# Antibody substitutions against a Collinsella TIGR04076 family protein

The binder covered a surface near the target's N-terminus, where a short strand runs into a loop, with a later loop alongside. The patch mixes hydrophobic and charged side chains with exposed backbone. The target is a TIGR04076 family protein from Collinsella, possibly a single domain of it, and the binder is an antibody Fv. Nothing here was measured: all structures and effects on binding were predicted by computation.

Target: MRVSCVDQLGACRCHHGHKPGDVFDFDRDRGKMCAMACHVGFPYIDILRYGGTVPGNEPGTAKFCCPEVDTLNVWLAEIVDE

Starting Fv: VH: QVQLQQSGAELARPGASVKLSCKASGYTSNLYDMQWLKQRPGQGLEWIGAINMLIGLLKFTQKFKDKATLTADKSSTTAYMQLSSLASEDSAVYYCARYDLRDYLIDYWGQGTTLTVSS VL: QAVVTQESALTTSPGETVTLTCRSSTGAIKDNHIYNWVQEKPDHLFTGLIGGTNDRVPGVPARFSGSLIGDKAALIITGAQTEDEAIYFCALKYQNYWVFGGGTKLTVL

Residues are numbered sequentially along each chain, not by an antibody convention. At the start, the heavy chain covered target Val6, Asp7, Gln8, Leu9 and Lys19 to Gly21, while the light chain met the loop from Gly10 to Arg13. Each variant was compared with the parent, meaning the best design up to that point.

1. The first variant changed light glutamine 95 to threonine in CDR-L3, where the backbone hydrogen-bonded to that of target Gly10. It ranked about the same and was not kept. Threonine made the same bond, as might be expected of a contact that uses no side-chain atoms.

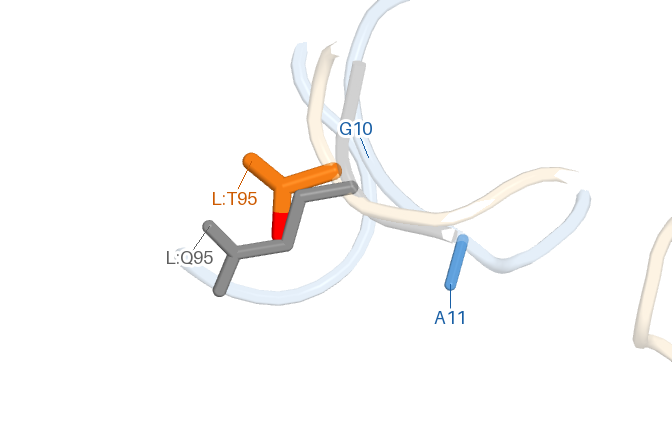
Light glutamine 95 to threonine beside target Gly10 and Ala11, with the old side chain gray, the new one orange and target residues blue. These views use one predicted model apiece and draw its polar contacts as dashes; the discussion ignores those that don't recur across predictions.

2. In CDR-L2, light aspartate 55 to leucine replaced a residue that only grazed target Arg13. The ranking held steady, and the parent stayed. Leucine found no lasting contact, suggesting that this position lay too far out to matter.

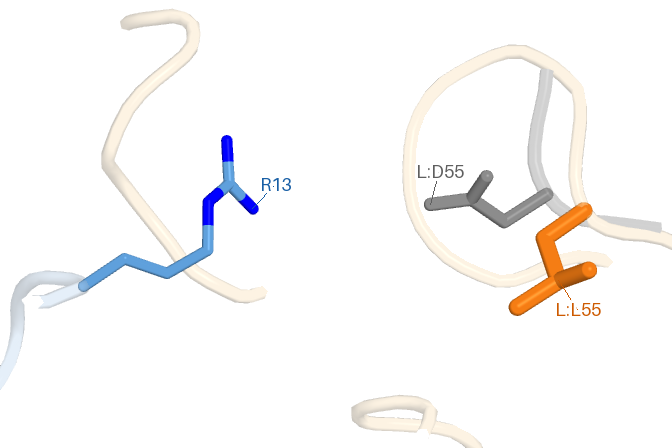
Light aspartate 55 to leucine, with target Arg13.

3. Light asparagine 32 to arginine altered a CDR-L1 residue that packed against target Cys12 and shared a backbone hydrogen bond with target Arg13. This variant ranked better and became the parent. Arginine kept those contacts, added a bond to the Arg13 backbone, lay against target His15, and hydrogen-bonded to His15 and target Thr71. Light His33 also settled against target Ala11. A larger side chain may have suited this edge of the site, though the gain need not have come from the new hydrogen bonds.

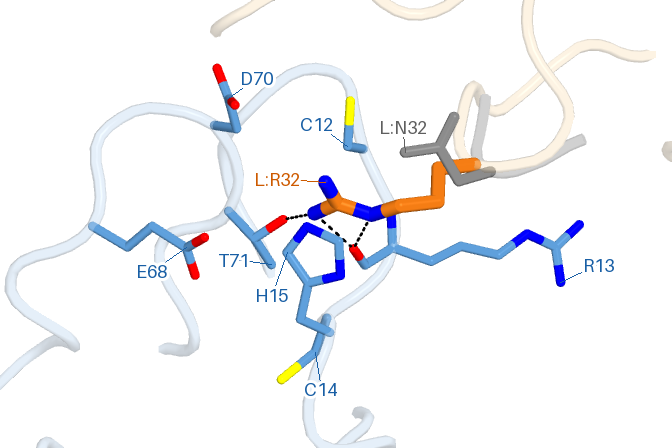
Light asparagine 32 to arginine, with target Cys12 to His15, Glu68, Asp70 and Thr71.

4. Light isoleucine 34 to leucine reshaped a CDR-L1 side chain resting on target Arg13. The result was a tie, so isoleucine remained. Leucine still packed on Arg13 and made a backbone bond with target Ala11, while light His33 lost Ala11 and heavy Arg102 lost target Gly21. Either hydrophobic shape seemed acceptable.

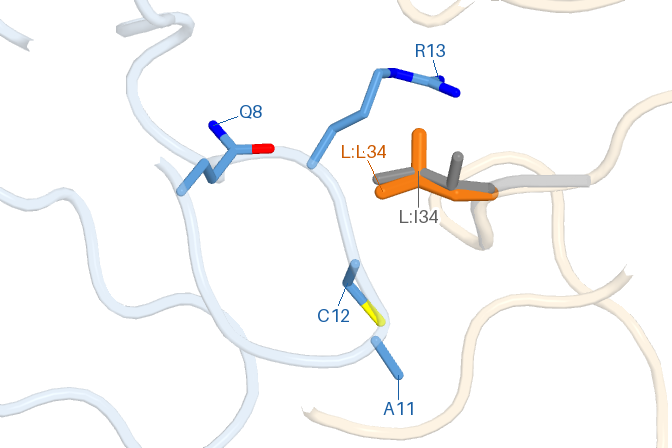
Light isoleucine 34 to leucine, with target Gln8, Ala11, Cys12 and Arg13.

5. Two substitutions came together: heavy arginine 102 to serine in CDR-H3 and light asparagine 96 to methionine in CDR-L3. The arginine had packed on target Gly21 and bonded through its backbone to target Lys19, while the asparagine had no stable contact. The pair ranked better, and both were carried forward. Serine kept the Lys19 bond but left Gly21. Methionine packed against target Leu9 and formed a backbone bond with it. Nearby, light Gln95 lost its bond to target Gly10, and heavy Tyr104 stopped packing on target Gln8. Covering a leucine with a flexible hydrophobic side chain is plausibly useful, but neither substitution was tested alone.

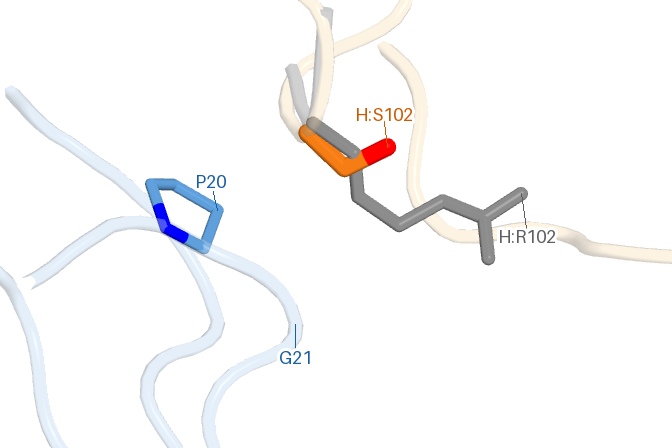
Heavy arginine 102 to serine, with target Pro20 and Gly21.

6. Light glutamine 95 to threonine was tried again, now that the glutamine merely brushed target Leu9, Gly10 and Ala11. This time it ranked better, and the variant took over as parent. Threonine packed on Gly10, light Lys93 gained a bond to the Leu9 backbone, and heavy Tyr104 packed on target Gln8 again, although light Ile34 slipped off Ala11. The compact side chain probably fitted the loop as rearranged by variant 5, which shows why a neutral substitution can be worth revisiting.

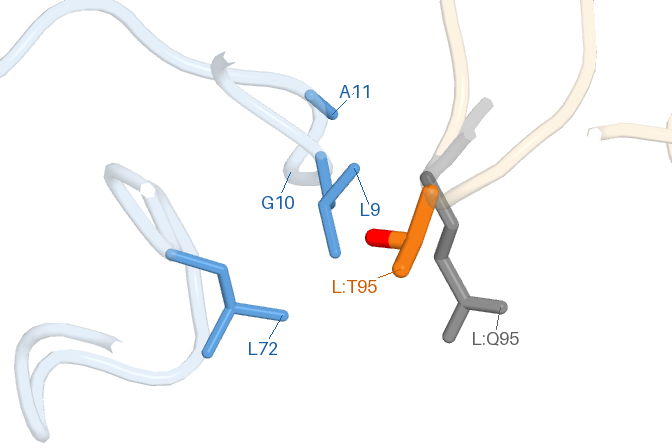
Light glutamine 95 to threonine, with target Leu9, Gly10, Ala11 and Leu72.

7. Light lysine 93 to arginine kept the charge of a CDR-L3 residue that hydrogen-bonded to the backbone of target Gln8, Leu9 and Gly10. The variant ranked far worse and was dropped. Arginine reached Gln8 and Gly10 but missed Leu9. Light Met96 lost its backbone bond to Leu9, heavy Leu57 shifted from Leu9 to target Asp7, and light Thr95 stopped packing on Gly10. Lysine's compact amino group likely fitted among the loop's carbonyls in a way that the broad, flat guanidinium could not.

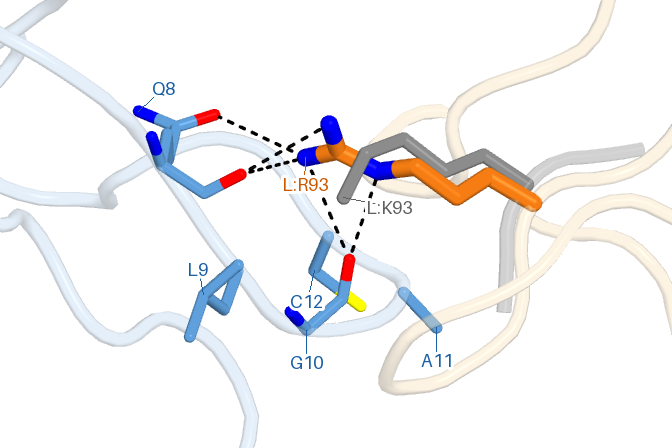
Light lysine 93 to arginine, with target Gln8 through Cys12.

8. Next door, light tyrosine 94 to phenylalanine removed the hydroxyl from a residue in only glancing contact with target Leu9 to Ala11. No real difference in ranking emerged, and tyrosine was retained. Phenylalanine was equally peripheral, so the hydroxyl apparently contributed little.

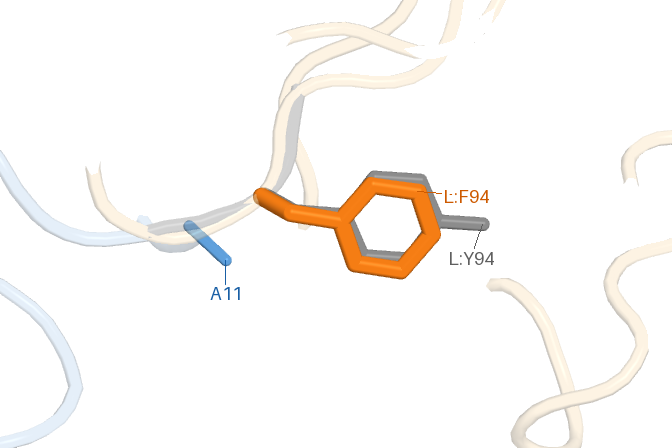
Light tyrosine 94 to phenylalanine, with target Ala11.

9. Heavy leucine 31 to methionine changed a CDR-H1 side chain lying against target Val6 and Pro20. It ranked level with the parent, which was kept. Methionine preserved that packing and also reached target Gly21, but this patch seemed adequately covered by either hydrophobic residue.

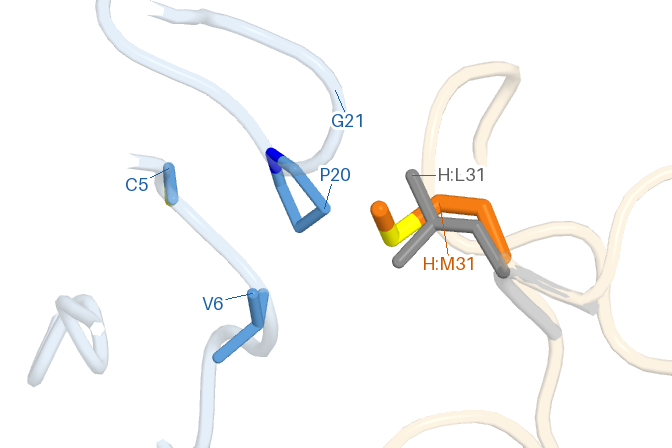
Heavy leucine 31 to methionine, with target Cys5, Val6, Pro20 and Gly21.

10. In CDR-H2, heavy asparagine 52 to isoleucine replaced an amide that hydrogen-bonded to target Asp7 and the backbone of target Val6. A far worse ranking ruled it out. Isoleucine only packed against Asp7, and heavy Leu101 lost its contact with that residue. The likely cost was covering a carboxylate and a backbone group while taking away their polar partner.

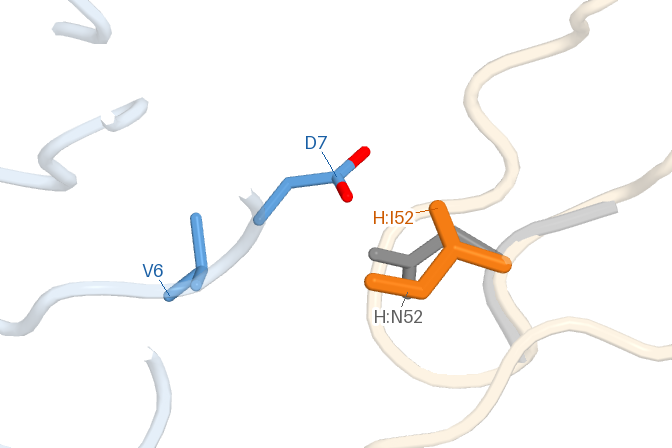
Heavy asparagine 52 to isoleucine, with target Val6 and Asp7.

11. Heavy serine 102 to alanine trimmed a residue whose backbone bonded to target Lys19. The ranking was essentially unchanged, and serine stayed. The bond survived, as it had with both arginine and serine, suggesting that the main chain did the work here.

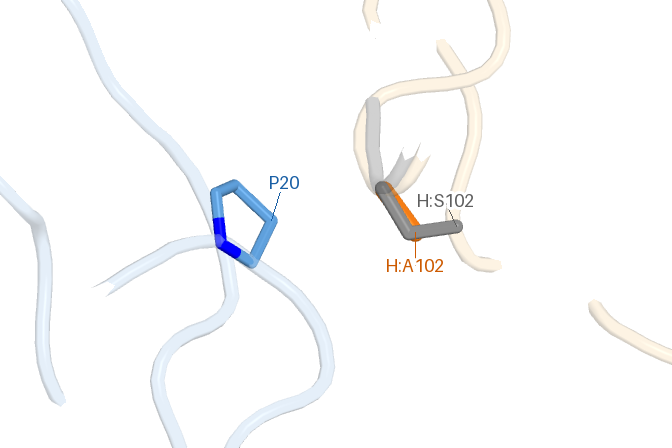
Heavy serine 102 to alanine, with target Pro20.

12. Heavy lysine 59 to asparagine altered the CDR-H2 residue that formed a salt bridge with target Asp7. This ranked far worse, leaving the parent in place. The short, neutral asparagine lost the bridge and scarcely reached target Leu9. Heavy Leu101 left Asp7, and light Lys93 and Met96 lost their bonds to the Leu9 backbone. The lysine's charge may have mattered especially because heavy Asp33 also sat near Asp7, where it would repel.

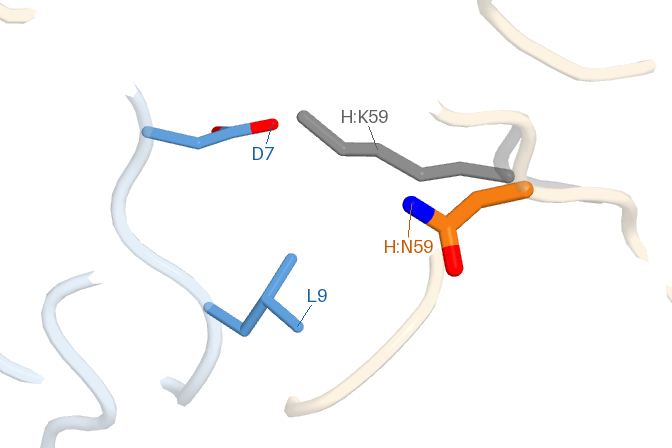
Heavy lysine 59 to asparagine, with target Asp7 and Leu9.

13. Light isoleucine 34 to aspartate put a negative charge at a position whose backbone now bonded with that of target Ala11. The variant was discarded after ranking far worse. Aspartate did form a salt bridge with target Arg13, but the Ala11 bond disappeared, as did the bonds from light Lys93 and Met96 to target Leu9. Since leucine had been tolerated, the position probably needed a hydrophobic side chain more than an ion pair.

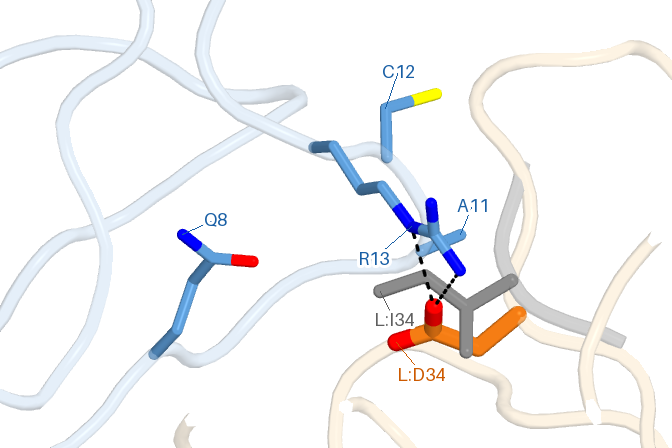
Light isoleucine 34 to aspartate, with target Gln8, Ala11, Cys12 and Arg13.

14. Light arginine 32 to phenylalanine replaced a residue that contacted target Cys12, Arg13, His15 and Thr71 and by now formed a salt bridge with target Glu68. The two ranked about equally, and arginine was kept. Phenylalanine retained only the Cys12 packing and the backbone bond with Arg13, and neighboring light His33 and Ile34 lost contacts too. Arginine's polar network therefore appeared dispensable. Bulk may be what both residues offered, but the contacts do not explain the tie.

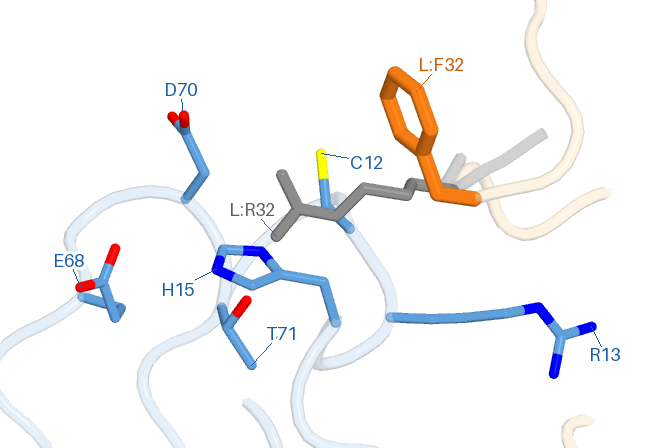
Light arginine 32 to phenylalanine, with target Cys12, Arg13, His15, Glu68, Asp70 and Thr71.

15. Heavy lysine 59 to isoleucine was paired with light threonine 95 to valine. The lysine had bridged to target Asp7, and the threonine had packed on target Gly10. Together they ranked far worse, and neither was adopted. Isoleucine only skimmed target Leu9, valine made a backbone bond with Gly10, and light Lys93 and Met96 again lost their Leu9 bonds. Given variant 12, losing the salt bridge could account for the drop, but valine's own effect remained unknown.

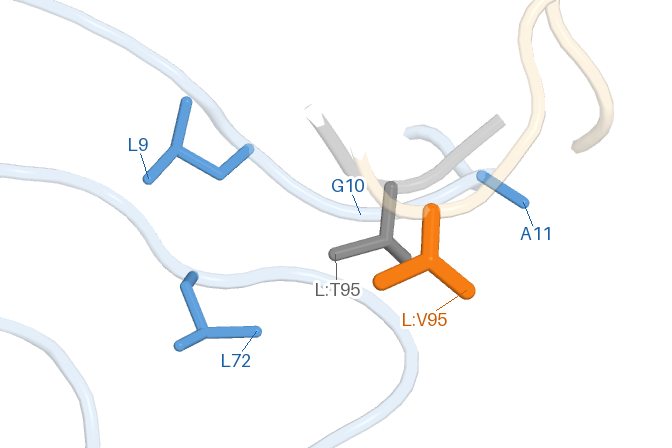
Light threonine 95 to valine, with target Leu9, Gly10, Ala11 and Leu72.

The best design overall was variant 6, carrying heavy Ser102 and light Arg32, Thr95 and Met96. It ranked far better than the starting design, and its interface was predicted with confidence.

Final Fv: VH: QVQLQQSGAELARPGASVKLSCKASGYTSNLYDMQWLKQRPGQGLEWIGAINMLIGLLKFTQKFKDKATLTADKSSTTAYMQLSSLASEDSAVYYCARYDLSDYLIDYWGQGTTLTVSS VL: QAVVTQESALTTSPGETVTLTCRSSTGAIKDRHIYNWVQEKPDHLFTGLIGGTNDRVPGVPARFSGSLIGDKAALIITGAQTEDEAIYFCALKYTMYWVFGGGTKLTVL

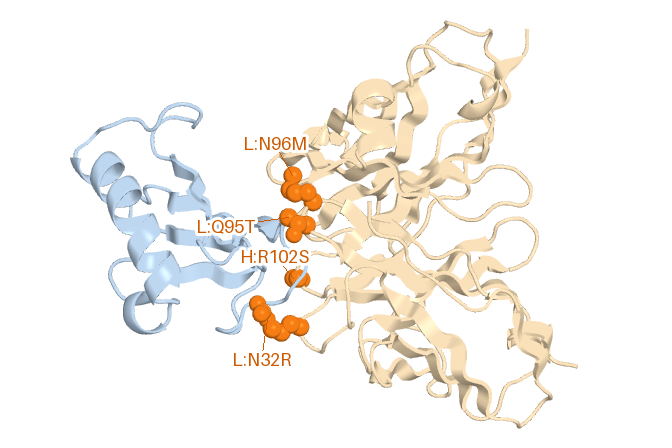
The final complex, with the target pale blue, the binder pale orange and side chains that differ from the start as orange spheres.

The predictions favored a binder that satisfies target Asp7 and grips the backbone from Gln8 to Gly10. That meant a positive lysine at heavy 59, a hydrogen-bonding asparagine at heavy 52, and lysine specifically at light 93. Around this polar core, they favored hydrophobic cover for target Val6, Leu9 and Pro20, supplied by heavy 31, 54, 55, 57 and 101 and light Met96, though only heavy 31 was varied alone. Light 34 suited an aliphatic residue, light 32 accepted a large one, charged or aromatic, and light 95 preferred threonine once heavy Ser102 and light Met96 were present. Light 55, light 94 and heavy 102 tolerated the changes tried.

The changes to avoid, by these predictions, were removing Asp7's polar partners, enlarging light Lys93 to arginine, and placing an acid at light 34. Most of the large drops also broke the bonds to the target Leu9 backbone, so those were a better guide than any newly gained contact.